Side-chain changes in a nanobody against an Escherichia coli EAL domain-containing protein

The target is an EAL domain-containing protein from Escherichia coli, and the sequence used may represent one domain of it.

Target sequence: MKHEFISTDRLSLALSNGEFEPYIQPIVSASDLRLLGVELLVRWHIPTGEIIPPAYFINHADSAGLLSPLTVKILNRTVDRLSEIKAMLPCDFRMAVNVTP

The site combines strand, helix and loop. The binder is a 123-residue nanobody, numbered sequentially along its chain rather than by an antibody scheme.

Starting nanobody sequence: QVQLQESGGGLVQAGGSLRLSCTASGRTFSIYYMGWFRQAPGKEREFVATVEWSGGSTDYADSVKGRFTISRDNAKNTVYLQMNSLKPEDTAVYYCAALTLGGSIFEKAKIYWGQGTQVTVSS

The predicted pose of the binder on its target:
């Protein structure tokens, strides 16, 4: 975070406004570079254009009781998108969820 | 983004062979799979074959196993579909597809499609 304070009210508003977006990072085998799956991540897209990684807000969201509704929202959006691309995904494709403090 | 250009379609008699090519351009470093789908008139688009871009692992629809072979040339950003023992039911528009991953799921986890190339197998 820049020098600005993140309040519980600001996080709740961000959740209501859909400012948290799911991101994926490919997981590849170190030995043969094969794609094993993806890790699900979250980023906070501030209306001014700034993109904030979870290290700056996830502990506060957890303390505020917002972690569960945040996780559900990003999972639902992710499942919808993955269903659109599943035709090209291998049957053993896996997703690791990383929204914990 | 990623642009895909197919070539190699045409008219062939049953039992014959064709080789399709598809070249990717643009931001190709984010491609993790390439493959082929096909759509016959009045039918839904169906999966034909895929290849994993780095590891080379392949997968095929049951209807084409043993007759079709997908391969890749990473240096040319090109995927090929060798189609042997062609049947009239293989008649379709064949679409090249590329799957990208990474980053925002709304912008980066998607399938790109080519314009399609017609394959017609006459009896």
């Amino acid at each position: 975070m820049k020098h600005e304070f993140i309040s519980t009210d600001r996080l709740s508003l961000a959740l209501s406004n859909g400012e948290f977006e799911p991101y994926i990072q490919p997981i590849v085998s170190a030995s043969d570079l094969r794609l094993l799956g993806v890790e699900l991540l979250v980023r906070w897209h501030i209306p001014t254009g700034e993109i904030i990684p979870p290290a700056y807000f996830i502990n506060h969201a957890d303390s505020a009781g917002l972690l569960s509704p945040l996780t559900v929202k990003i999972l639902n959006r992710t499942v919808d998108r993955l269903s659109e691309i599943k035709a090209m995904l291998p049957c053993d494709f896996r997703m690791a969820v990383n929204v914990t403090p | 983004q990623v642009q895909l250009q197919e070539s190699g379609g045409g008219l062939v008699q049953a039992g014959g062979s064709l080789r399709l090519s598809c070249t990717a351009s643009g931001r190709t470093f984010s491609i993790y799979y390439m493959g082929w789908f096909r759509q016959a008139p009045g039918k839904e688009r169906e999966f034909v074959a895929t290849v994993e871009w780095s590891g080379g692992s392949t997968d095929y629809a049951d209807s084409v196993k043993g007759r079709f072979t997908i391969s890749r040339d990473n240096a040319k950003n090109t995927v090929y579909l060798q189609m042997n023992s062609l049947k009239p039911e293989d008649t379709a528009v064949y679409y090249c597809a590329a799957l990208t991953l990474g980053g925002s799921i709304f912008e980066k986890a998607k399938i790109y499609w080519g314009q399609g190339t017609q394959v017609t197998v006459s009896s």

On the target, the site takes in strand residues P22 to P26, V38 and L40, a helical stretch from R77 to M88, and loop residues L33 to L35, L89, P90 and F93. All structures and outcomes described here are computed predictions of binding, and none comes from an experiment. Each mutant is made from and compared with the baseline, the best design up to that point.

1. The mutant with Y32->R in CDR1 and G103->A in CDR3 ranks lower than the baseline. In the starting design, binder Y32 rests against target P26 and L35, and G103 forms a backbone-to-backbone hydrogen bond with target I24. The mutant cannot be placed reliably on the target. Arginine brings charge to a nonpolar patch, and alanine may constrain the bonded backbone, but their effects cannot be separated.

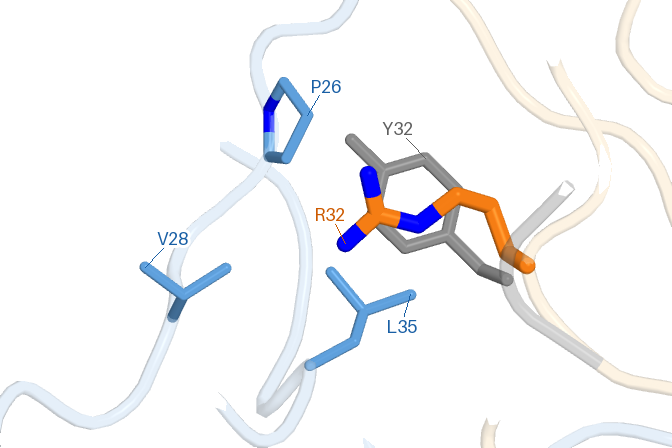
The Y32->R change near target P26, V28 and L35, with the old side chain in gray, the new one in orange and target residues in blue. Here and below, any dashes link polar atoms that lie close in one sampled model; the text goes by what most predictions agree on, which may be fewer bonds.

2. Combining E52->Y in CDR2 with A97->L in CDR3 gives a mutant that ranks far lower. Binder E52 contacts target R34 and L35 and hydrogen-bonds to the L35 backbone, while A97 lies against target M88. No dependable binding mode emerges for the mutant. The loss of an acid beside the arginine could be responsible, as could crowding next to the methionine.

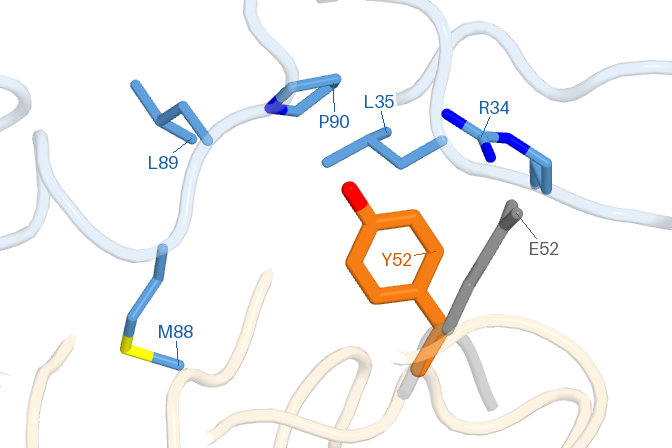
The E52->Y change with target R34, L35, M88, L89 and P90.

3. A98->L, in CDR3, ranks lower. The original alanine only grazes target M88, and the position of the leucine mutant is uncertain. So slight a contact does not explain the result, although a larger side chain might disturb the base of the loop.

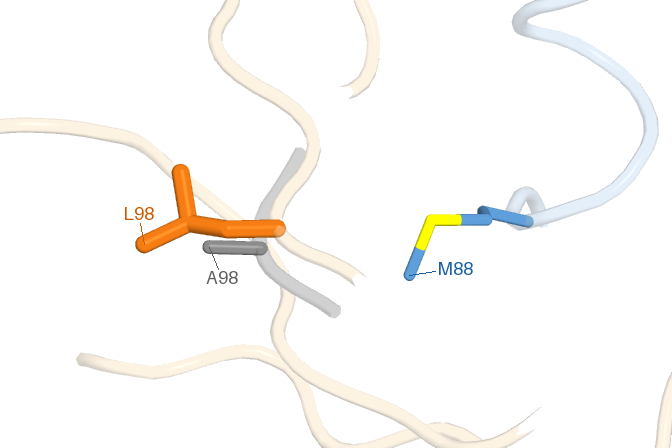
The A98->L change beside target M88.

4. With S104->A in CDR3, the design ranks higher and becomes the baseline. The serine hydrogen-bonds to target E21 and touches Y23, whereas alanine keeps only the Y23 contact. Elsewhere, binder Y33 gains target L89, binder T50 gains target M88, and binder L101 moves from target I24 to V38. The hydrogen bond thus appears dispensable, and a small nonpolar residue may let the binder settle more favorably.

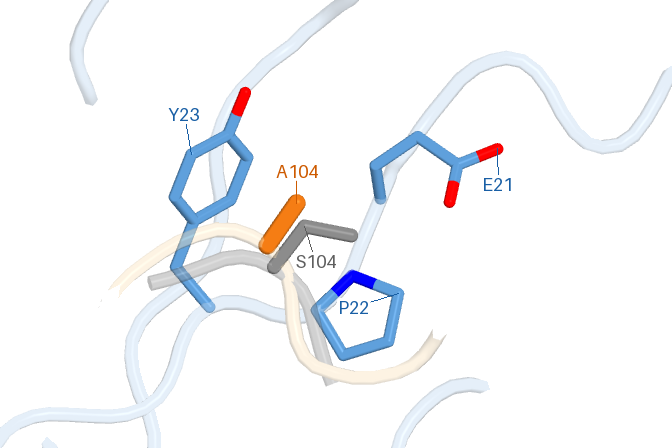
The S104->A change with target E21, P22 and Y23.

5. G103->S, made alone, ranks far lower. Glycine pairs its backbone with that of target I24, but the serine mutant has no well-defined placement. Since even this small addition is costly, the position probably depends on the close approach or backbone freedom that glycine allows.

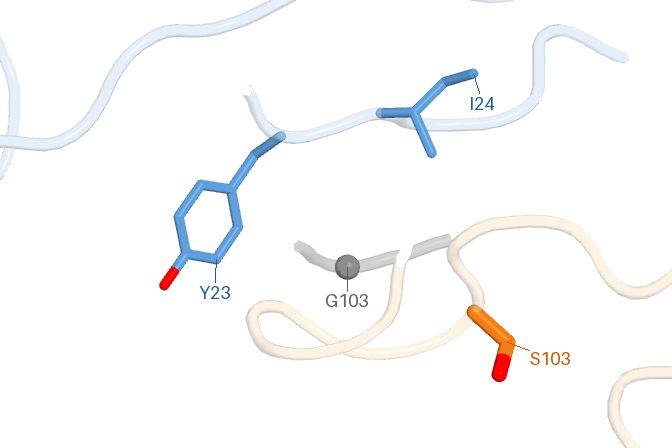
The G103->S change laid onto the earlier design's pose, with target Y23 and I24.

6. The changes E52->G in CDR2 and L99->E in CDR3 together rank far lower. In the baseline, E52 meets target R34 and bonds to the L35 backbone, and L99 nestles among target I85, M88 and L89. The mutant's arrangement on the target is unresolved. Glycine removes a polar anchor and glutamate puts charge in a hydrophobic cluster, so either could account for the drop.

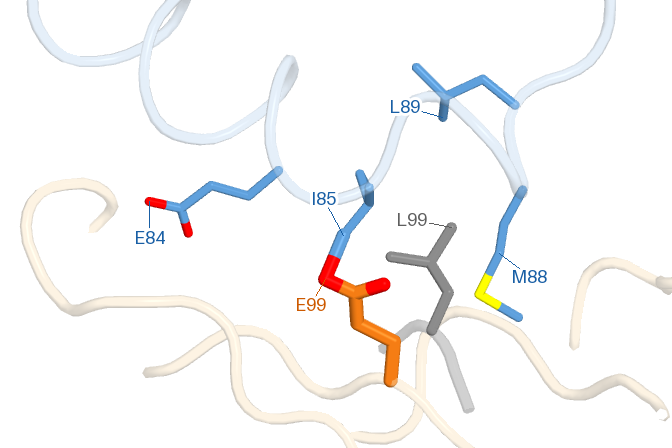
The L99->E change with target E84, I85, M88 and L89.

7. A mutant carrying L101->K and A104->W, both in CDR3, ranks far lower. Binder L101 lies against target L35 and V38, and A104 against target Y23. No trustworthy complex is predicted after the changes. Lysine may be poorly suited to its aliphatic neighbors, and tryptophan may be too large beside the strand, but neither is tested alone.

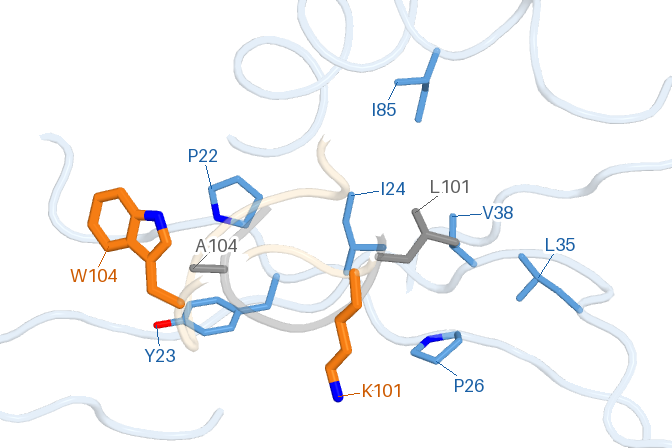
The L101->K and A104->W changes with target residues including Y23, I24, L35 and V38.

8. M34->F in CDR1 leaves the ranking about the same, and the change is not kept. Both side chains make only marginal contact with target M88. This position typically faces the nanobody core, which may explain why exchanging one hydrophobic residue for another matters little.

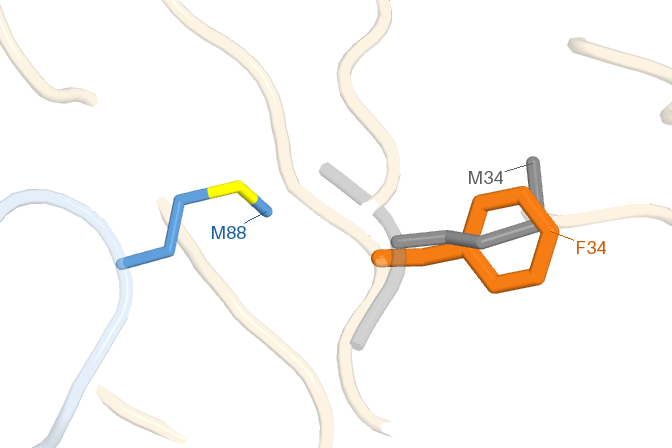
The M34->F change near target M88.

9. Pairing G35->R in CDR1 with F106->L in CDR3 yields a design that ranks far lower. Binder G35 is just within reach of target M88. F106 contacts target P22, R77, T78 and R81, and its backbone hydrogen-bonds to R81. The mutant does not dock convincingly. Leucine lacks the flat aromatic face that suits proline and arginine neighbors, while a new arginine at binder position 35 may be hard to accommodate. The share of each is unknown.

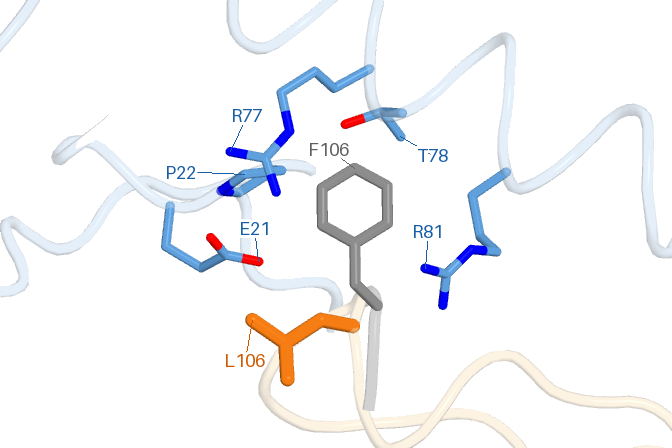
The F106->L change with target E21, P22, R77, T78 and R81.

10. I105->F in CDR3 ranks higher, and this mutant is the new baseline. Isoleucine contacts target P22, T78, R81 and L82. Phenylalanine retains these and extends to target Y23, I24 and L40. The backbone hydrogen bond to P22 persists, though the one from this position to R81 is lost, as is the contact of binder F106 with target T78. The ring appears to fill the largely hydrophobic space between strands and helix well enough to outweigh those losses.

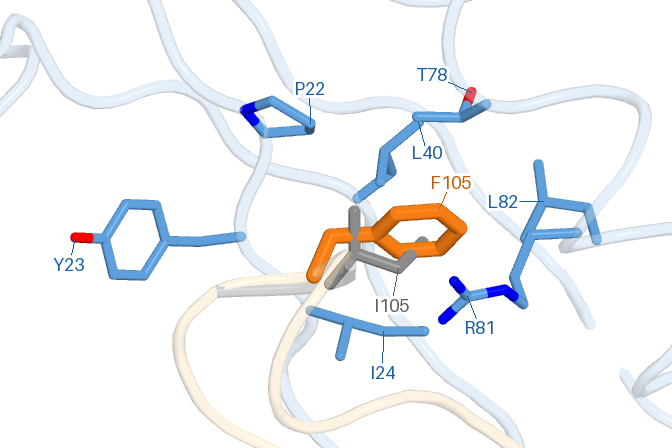
The I105->F change with target P22, Y23, I24, L40, T78, R81 and L82.

11. With Y33->W in CDR1 and S54->L in CDR2, the design ranks far lower. Binder Y33 sits against target L35, L89 and P90, while S54 merely brushes target L33. The mutant's contacts cannot be assigned with confidence. The wider indole may not fit the tyrosine's niche, but a contribution from the leucine cannot be excluded.

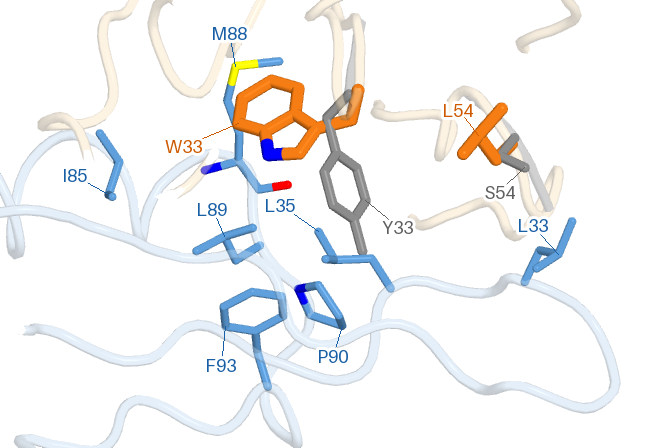
The Y33->W and S54->L changes laid onto the earlier design's pose, with target residues including L33, L35, L89 and P90.

12. The single change G103->L ranks far lower. The baseline's backbone bond to target I24 gives way to an indeterminate binding mode. A small polar side chain and a larger nonpolar one have now each been costly here, which suggests that the difficulty lies in having a side chain at all.

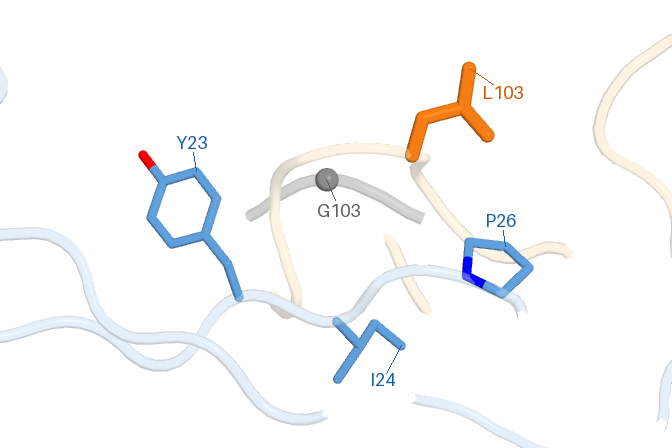
The G103->L change with target Y23, I24 and P26.

13. Y33->H on its own ranks far lower. Tyrosine bridges target L35, L89 and P90, whereas the histidine mutant finds no reliable position. A smaller, more polar ring probably covers this hydrophobic patch less well. Together with the tryptophan result, this suggests that aromatic character alone is not enough.

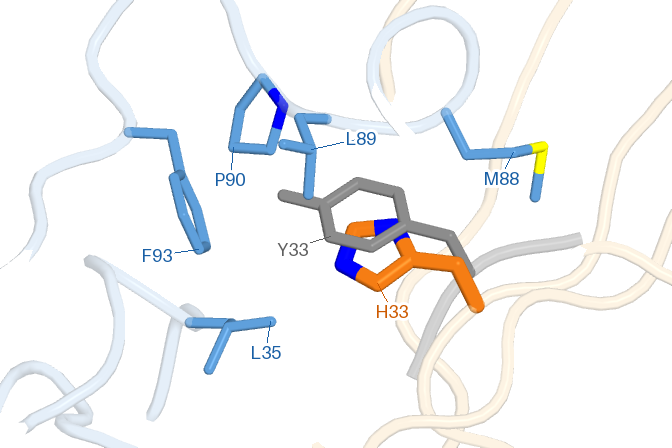
The Y33->H change with target L35, M88, L89, P90 and F93.

14. The CDR3 changes G102->Y and K108->N give a mutant that ranks higher, and both pass into the baseline. Binder G102 hardly reaches target I24 and P26, while tyrosine lies against target Q25 and P26. Position 108 has no consistent target contact as either lysine or asparagine. Added ring contact with the proline is a plausible source of the gain, but an indirect effect of N108 on the loop remains possible.

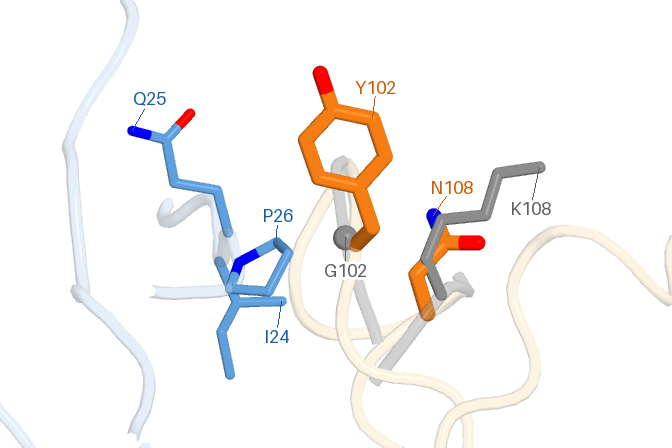
The G102->Y and K108->N changes with target I24, Q25 and P26.

15. M34->K in CDR1 with A97->I in CDR3 ranks far lower. Binder M34 is at the edge of contact with target M88, and A97 touches it directly. The prediction for the mutant does not settle on a credible complex. Lysine may put charge into the nanobody core, and isoleucine may crowd M88. Both enlargements of A97 accompany steep drops, but neither is isolated.

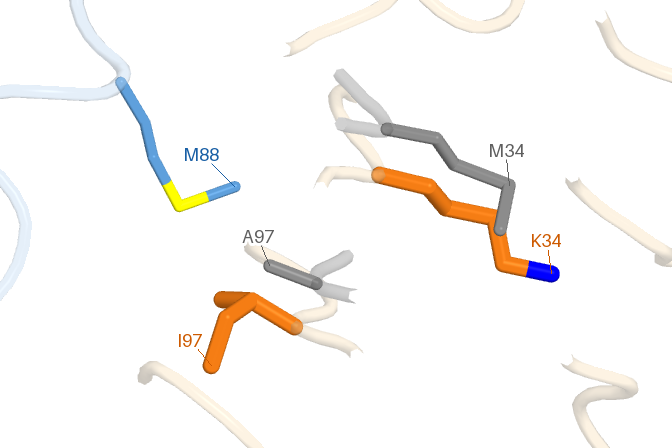
The A97->I and M34->K changes near target M88.

16. G35->W in CDR1 ranks lower. Glycine scarcely meets target M88, while tryptophan contacts both M88 and L89. Binder E52 gains contact with target R34, and binder S54 and G55 hydrogen-bond to the target L33 backbone. However, binder Y33 loses target P90, binder F37 loses target A87, and binder T50 loses target M88. The bulky ring seems to shift the binder, trading established hydrophobic contacts for less useful ones.

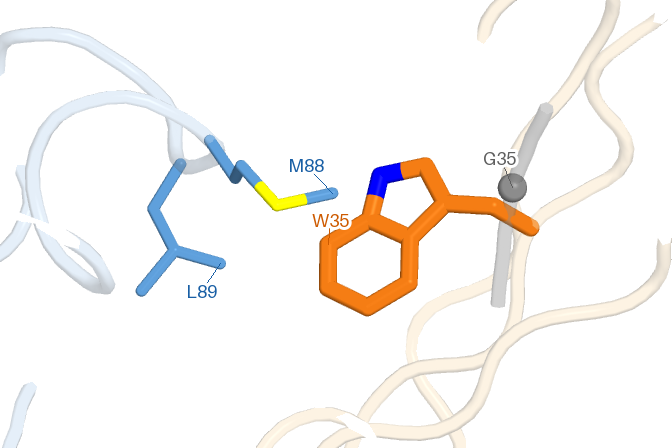
The G35->W change with target M88 and L89.

The best design overall is mutant 14, which carries G102->Y, S104->A, I105->F and K108->N. It ranks far higher than the starting design, and its interface is predicted with confidence.

Final nanobody sequence: QVQLQESGGGLVQAGGSLRLSCTASGRTFSIYYMGWFRQAPGKEREFVATVEWSGGSTDYADSVKGRFTISRDNAKNTVYLQMNSLKPEDTAVYYCAALTLYGAFFENAKIYWGQGTQVTVSS

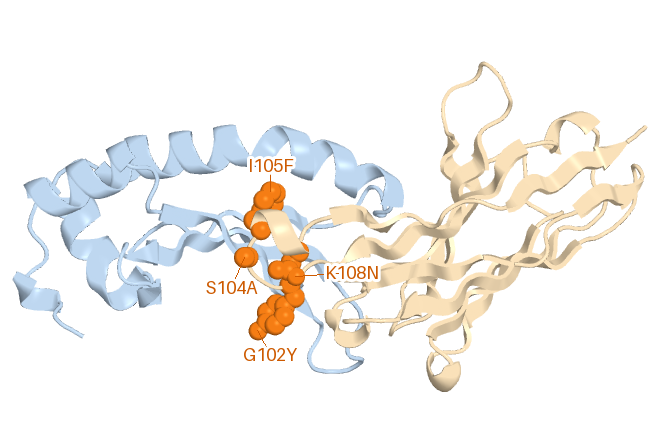
The final complex, with the target in pale blue, the binder in pale orange and the side chains that differ from the start as orange spheres.

The predictions favor a CDR3 that runs along the target strand, with backbone hydrogen bonds from binder G103 to target I24 and from binder F105 to target P22. They favor glycine at 103, alanine at 104 and a phenylalanine at 105 that reaches target L40 and L82. Tyrosine at 102 covers target Q25 and P26, although its benefit is seen only together with N108. Binder F106 lies against target P22 and R77, and the backbones of binder F106 and A109 bond to target R81.

Around target I85, A87, M88 and L89, the preferred design presents a nonpolar surface of binder F37, A97, L99 and I111, with T50 alongside. Binder Y33 spans target L35, L89 and P90, binder Y32 covers target P26 and L35, and binder L101 meets target V38. At the polar edge, target R34 forms a modelled salt bridge with binder E52 and a hydrogen bond with binder S57.

The clearest things to avoid, according to the predictions, are a side chain at binder position 103, histidine at 33, tryptophan at 35 and leucine at 98. Paired changes also argue, less conclusively, against charge at 32, 34, 35, 99 or 101, extra bulk at 33 or 97, tryptophan at 104, and replacing E52 or F106.